Nanobody variants against a SAM domain-containing protein

The starting design is a 126-residue nanobody (VHH), modelled with all three CDR loops against a group of helices and neighbouring loops on a SAM domain-containing protein from Clupeocephala.

Target sequence: MCFSLSKAADLDHHWVAQAWLTDVGLPQYSQFFHTHLVDGRLLSTLTRTDLEKHLHVSKKAHQNSLLLGIQLLHTLSFDKESRRSECGNQNTDPVVWTCHRIIKWIKEIDLKEFADNLQNSGVHGAIMVLDPSFSSDTMATALCIPCNNRAGLDQEVEPLGTPPTLHRQSSLSSSSPSCHDDQQSLRRVKVEH

Starting design: QVQLQESGGGLVQPGGSLRLSCAASGFTGITVAEYWVRQAPEKGLEWVSTITPVLETTYYKDSVKGRFTVSRDNAKNTLYLQMNSLKPEDAAQYYCAKLALSYSPSSGLSRTLDYRGQGTQVTVSS

In silico complex, binder last:
């Protein structure tokens, strides 16, 4: 089964530079993206080299954040509204969480004095869930939490370095019309508290 | 239908090397991570290594760091595990797995883990 790309051209460069970068937690790059007219089509072709050389994204952590944000956008079929719509659902996968949703979560776990430090950090759901190198130390650094206060954060943010529990299922004939019917076999990092 | 095929196992002496392969076909969704896992007799599945295609970042279980290298050939859609300095405790059935994301407006976002290969046996004997 192939999903067609249908909407990349409809994501104009204003939306990318303003809304999408804000959702990714990297609004400081807005002027570079805007000046280079980065729309959804161009966004889908960016490499790490393009980010560094042409968009002045020199930090590897920010490059990773953008690349995974683009991967999530691709997964959502370049639909302008899907990430924020999914992010608002009560039982949503944390992978779709915008930077703002993560800031809200940090305030809910009694770290509100650090939460706004995430606004320019590039921390969003896709990096938190999909980057195996993302850890509680990575989060604490982005929050600017001193080393002696990080023990509580270790309990709230679990590193995503190992796969979920693997199961061999005899009933996976794959005759299902939906390719995501196997969600019960996935066990991922808990982000709720 | 997703199909994973592992190969390259065999019998080696301690200190020997093997290169495992995992060919993938029939995938839908977008691959976000690929894994090597293993299972010794009468033991559960043990994670060995992870690679992320977009970030090209690799991760290893501590006991295999420096000895094992995970890689991909994107043109062949094939995942590899180069195993050097093999030890008796590395003997196991080795499997690959893929984590994919997919989305539909009716079902929302989902993560699917496929681990359907038969595996390939690695045996280390003195």
């Amino acid at each position: 089964m192939c999903f067609s790309l249908s909407k990349a051209a409809d994501l104009d460069h204003h939306w990318v530079a303003q809304a999408w970068l804000t959702d990714v937690g990297l609004p400081q790059y807005s002027q570079f993206f805007h000046t280079h007219l980065v729309d959804g089509r161009l966004l889908s072709t960016l490499t790490r080299t393009d980010l560094e050389k042409h968009l002045h994204v020199s930090k590897k952590a920010h490059q990773n954040s953008l690349l995974l944000g683009i991967q999530l956008l691709h997964t959502l079929s370049f639909d302008k509204e899907s990430r924020r719509s999914e992010c608002g659902n009560q039982n949503t996968d944390p992978v779709v969480w915008t930077c703002h949703r993560i800031i809200k979560w940090i305030k809910e776990i009694d770290l509100k004095e650090f939460a706004d430090n995430l606004q320019n950090s590039g921390v969003h759901g896709a990096i938190m869930v999909l980057d195996p190198s993302f850890s509680s130390d990575t989060m604490a650094t982005a929050l600017c939490i001193p080393c002696n206060n990080r023990a509580g954060l270790d309990q709230e943010v679990e590193p995503l370095g190992t796969p979920p529990t693997l199961h061999r299922q005899s009933s996976l004939s794959s005759s299902s019309p939906s390719c995501h019917d196997d969600q019960q076999s996935l066990r991922r990092v808990k982000v709720e508290h | 239908q997703v199909q994973l095929q592992e190969s390259g196992g065999g019998l080696v002496q301690p200190g020997g090397s093997l290169r495992l392969s995992c060919a993938a076909s029939g995938f839908t969704g977008i691959t976000v991570a690929e894994y090597w896992v293993r299972q010794a007799p009468e033991k559960g599945l043990e994670w060995v290594s992870t690679i992320t295609p977009v970030l090209e970042t690799t991760y290893y279980k501590d006991s295999v760091k420096g000895r094992f290298t995970v890689s991909r050939d994107n043109a062949k859609n094939t995942l590899y595990l180069q195993m050097n300095s093999l030890k008796p405790e590395d003997a196991a059935q080795y499997y690959c797995a893929k984590l994919a994301l997919s989305y539909s407006p009716s079902s929302g976002l989902s993560r699917t883990l496929d681990y359907r290969g038969q595996g390939t046996q690695v045996t280390v004997s003195s």

Residues are numbered sequentially along each chain, without an antibody scheme. All structures and effects on binding described here are computed, and none is measured in the laboratory.

In the binder's CDR1, I30 lies against target Q71, H74 and T75, T31 makes a backbone hydrogen bond to Q71, and V32 touches L130. In CDR2, V54 and L55 cover the target's helical surface from N64 to Q71, while T52 and Y59 meet its loop residue P132. CDR3 sets Y103 against target T75, L76 and E86, rests L109 on D93, V95 and V96, and pairs R111 with D93 in a salt bridge. The end of CDR3 and part of the framework adjoin the target loop around L166. This design is the first lead. Substitutions always refer to the binder, and each design is built from and compared with the current lead.

1. With L55V+S110V, predicted affinity decreases. Binder L55 touches target N64, L67, L68 and D131, whereas the shorter valine reaches only N64 and L68. Position 110 has no persistent contact before or after. Reduced packing at 55 is the likelier cause, although the paired substitutions cannot be separated.

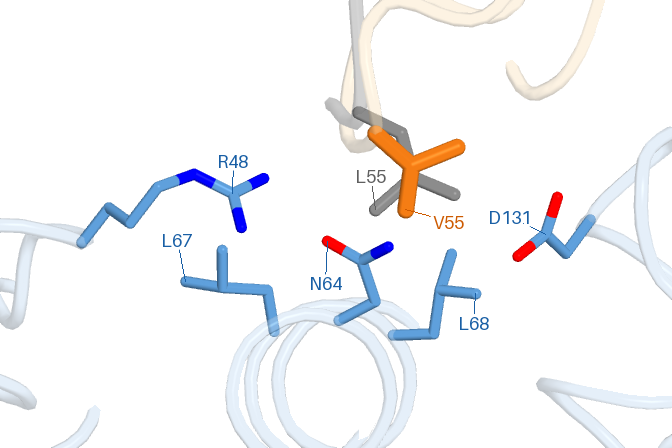
L55V is shown with target R48, N64, L67, L68 and D131, the old side chain in gray, the new one in orange and target residues in blue. The close-ups each come from a single predicted structure, whose polar contacts are dashed; the text counts only contacts that most of the models share.

2. T52D leaves predicted affinity essentially unchanged and is not kept. Aspartate rests against target P132 as threonine does, and a shift in pose brings binder V54 onto target L68. The charge appears to be tolerated, though proline offers it no partner.

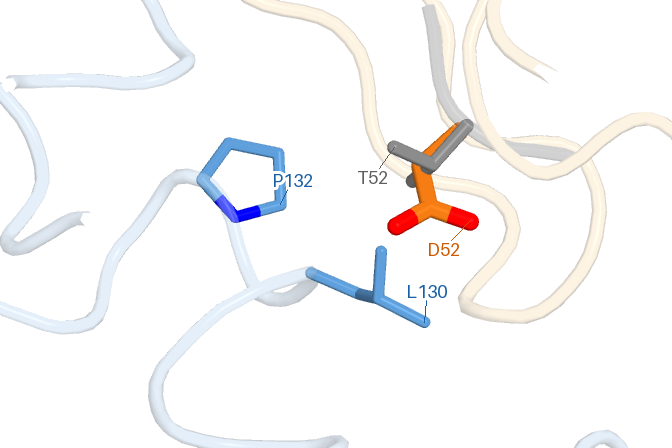
T52D is shown beside target L130 and P132.

3. I30E increases predicted affinity, and this design becomes the current lead. Isoleucine only packs against target Q71, H74 and T75, while glutamate stays against H74 and T75 and forms a hydrogen bond to H74. In the adjusted pose, binder Y103 also gains a hydrogen bond to target E86. A polar side chain plausibly suits this polar stretch of helix better than a hydrocarbon does.

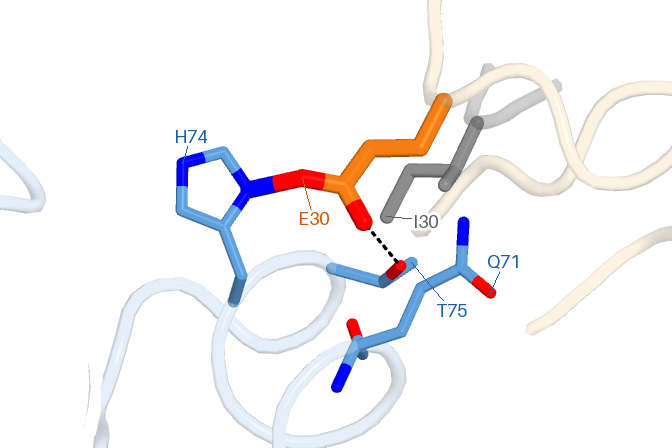
I30E is shown with target Q71, H74 and T75, the old binder superimposed on the new pose.

4. For V32K+L55W, predicted affinity decreases sharply. The nanobody adopts a different pose, in which K32 gives up valine's contact with target L130, touches P132 and hydrogen bonds to the backbone of M128 and F134. W55 leaves the patch around target N64 and L68 for one that includes W105, I109 and M139. The original site probably cannot accommodate the added charge, the added bulk or both.

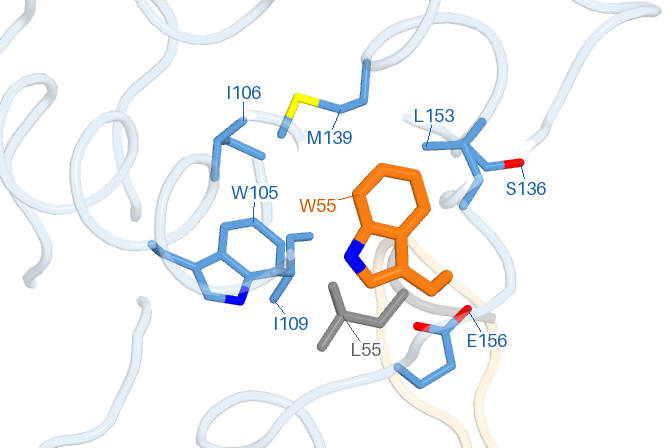
L55W is shown with target W105, I109, S136, M139, L153 and E156, the old binder superimposed on the new pose.

5. L99F makes no appreciable difference to predicted affinity, so the lead stands. Leucine has no stable contact here, and the larger ring reaches target L130, as binder L101 now does too. Binder L109 meanwhile loses target V96, which may offset the added packing.

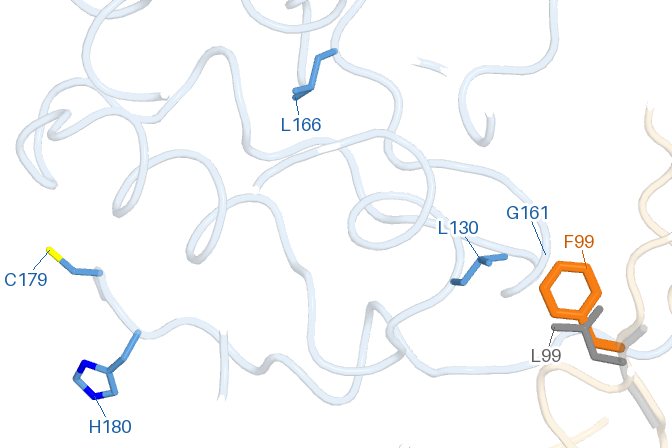
L99F is shown with target L130, G161, L166, C179 and H180.

6. After E30R, predicted affinity stays about level, and the lead keeps glutamate. Arginine still lies against target H74 and T75 but lacks the hydrogen bond to H74. Because opposite charges fare alike, the earlier advantage over isoleucine seems to reflect polarity more than negative charge or that particular bond.

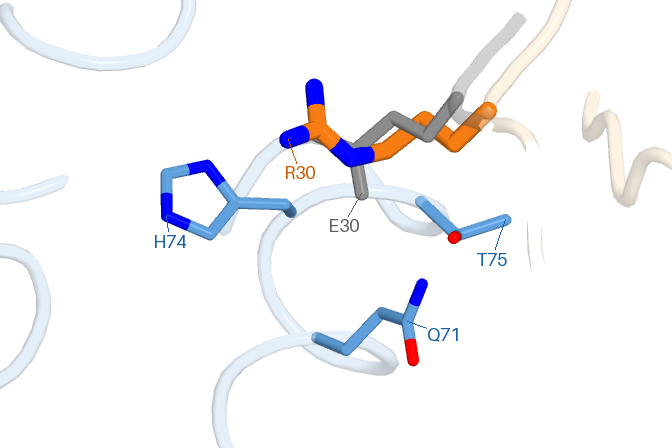
E30R is shown beside target Q71, H74 and T75.

7. V54L decreases predicted affinity. Both side chains touch target L67, L68 and Q71. As the pose shifts, binder Y103 loses its hydrogen bond to target E86, while framework L45 and W47 pick up target L166 and T162, respectively. The contacts give no clear explanation, though the longer leucine may fit less comfortably against the helix.

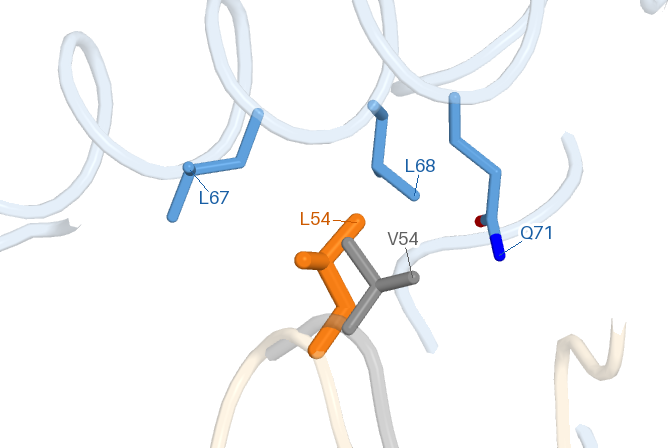
V54L is shown against target L67, L68 and Q71.

8. With Y35F, predicted affinity is about the same, and the substitution is not carried forward. In the current lead the tyrosine touches target P177, whereas phenylalanine has no lasting contact. Binder R111 gains packing against target D93, and the hydrogen bond from binder Y103 to target E86 again disappears. Neither that bond nor the Y35 hydroxyl appears essential.

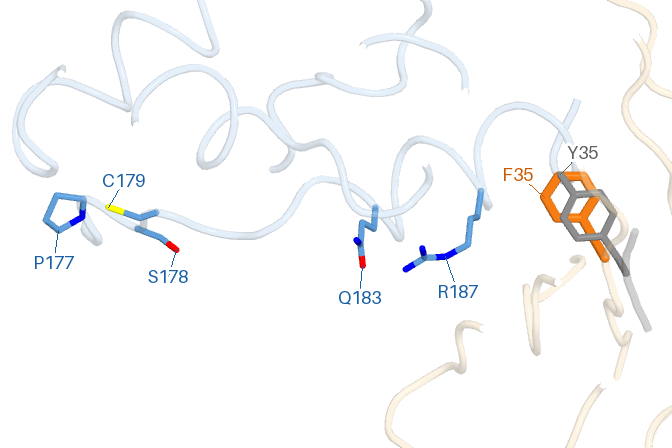
Y35F is shown with target P177, S178, C179, Q183 and R187.

9. T31R+Y103N produces a large decrease in predicted affinity. The nanobody cannot be placed reliably, so its new contacts are unknown. In the lead, T31 makes a backbone hydrogen bond to target Q71, and Y103 spans target T75, L76 and E86. Removing the aromatic ring may strip away important packing, and arginine may crowd CDR1, but neither effect is isolated.

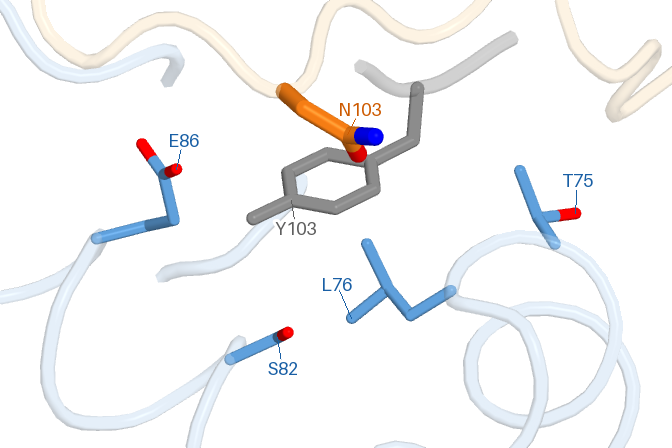
Y103N is shown with target T75, L76, S82 and E86.

10. S110N has no evident effect on predicted affinity and is not retained. Neither serine nor asparagine engages the target consistently, which fits a neutral exchange of small polar residues outside the interface.

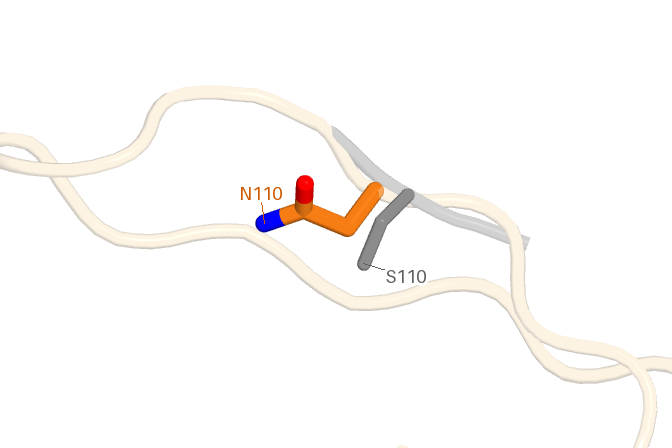
S110N is shown with no target residue near enough to draw.

11. With T52V, predicted affinity increases, giving a new lead that also carries I30E. Valine resembles threonine in shape and keeps the contact with target P132, but has a methyl group in place of the hydroxyl. This probably matches the nonpolar proline ring better than threonine or aspartate does. The shifted pose also brings binder L55 back onto target L67, while binder Y103 loses its hydrogen bond to target E86.

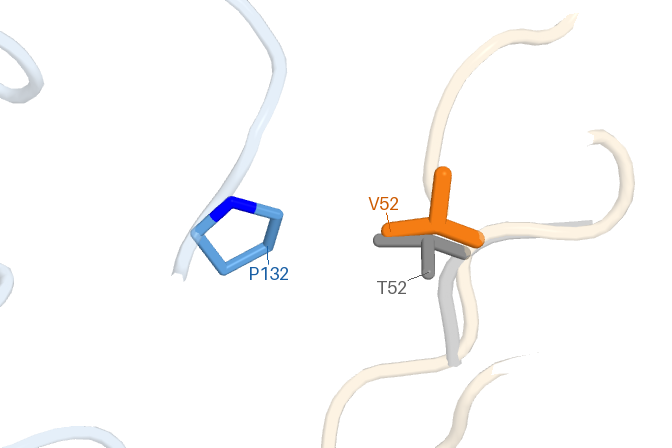
T52V is shown beside target P132.

12. T58H+L109N leaves predicted affinity roughly where it is, and the lead is unchanged. Position 58 makes no sustained contact with either side chain. N109 abandons leucine's packing against target D93, V95 and V96 and only grazes E86, and binder R111 loses both its salt bridge to D93 and its contact with V129. Other contacts may compensate, as binder L101 reaches target V95 and binder S110 hydrogen bonds to E86.

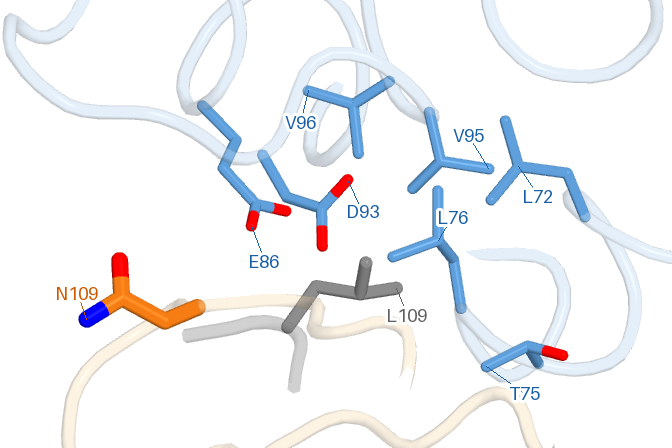
L109N is shown with target L72, T75, L76, E86, D93, V95 and V96.

13. E30D+A100V increases predicted affinity, and both substitutions join the current lead. In the preceding lead, E30 already hydrogen bonds to target H74 and T75, including the T75 backbone. The shorter aspartate keeps these bonds and adds one to Q71, while binder T31 loses its backbone bond to that residue. Position 100 has no regular target contact in either form. A closer polar fit at 30 is a reasonable inference, but V100 could contribute by shaping CDR3.

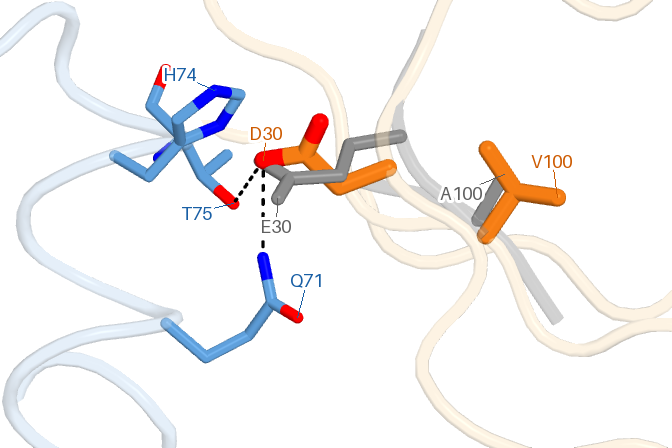
E30D+A100V is shown with target Q71, H74 and T75.

14. For D30N+G108D, predicted affinity decreases. N30 still hydrogen bonds to target H74 and T75, but loses its packing there and its bonds to Q71 and the T75 backbone. At 108, a glycine that just brushes target E86 becomes a carboxylate close to that acidic side chain. A thinner hydrogen bond network, charge repulsion or both could be responsible.

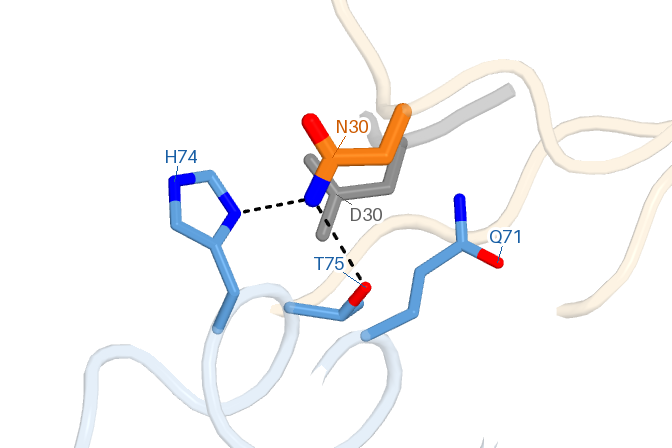
D30N is shown beside target Q71, H74 and T75.

15. V52Y+V54N decreases predicted affinity. Y52 remains against target P132, while N54 trades packing against target L67 and L68 for a hydrogen bond to Q71. The pose shifts, adding contacts through binder T31, T50 and E56 but separating binder D30 and V32 from Q71, and L55 from target D131. Lost hydrophobic contact at 54 and extra bulk at 52 are both plausible causes.

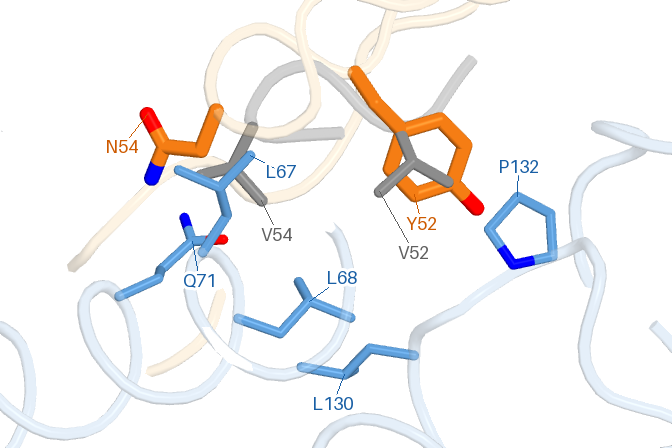
V52Y+V54N is shown with target L67, L68, Q71, L130 and P132.

The best of the series is design 13, which differs from the start by I30D+T52V+A100V. Its predicted affinity is far higher than that of the starting design, and its interface is modelled with confidence.

Final design: QVQLQESGGGLVQPGGSLRLSCAASGFTGDTVAEYWVRQAPEKGLEWVSTIVPVLETTYYKDSVKGRFTVSRDNAKNTLYLQMNSLKPEDAAQYYCAKLVLSYSPSSGLSRTLDYRGQGTQVTVSS

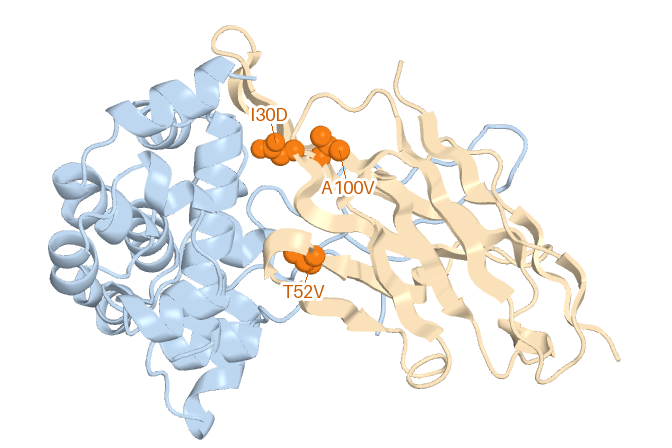
The whole final complex is shown with the target in pale blue, the binder in pale orange and the side chains that differ from the start as orange spheres.

Against this target, the predictions favor a polar residue at binder position 30, facing target Q71, H74 and T75. Aspartate, tested together with V100, ranks highest. In CDR2 they favor modestly sized hydrophobic side chains: valine at 52 against target P132, valine at 54 against L67 and L68, and leucine at 55 across N64, L67, L68 and D131. The best design also keeps binder V32 on target L130 and the aromatic Y103 over T75 and L76, although these were changed only alongside other positions. Binder L109 and R111 cover the area around target D93, where a rearrangement is tolerated, and the unvaried L113 and Y115 meet target L166.

The substitutions tried at binder positions 35, 58, 99 and 110 offer no predicted gain. The predictions argue against lengthening V54 to leucine and, on the evidence of paired substitutions, against shrinking or greatly enlarging L55, placing long basic residues at 31 or 32, removing the ring at 103, combining a bulky 52 with a polar 54, or putting an acid at 108 beside target E86.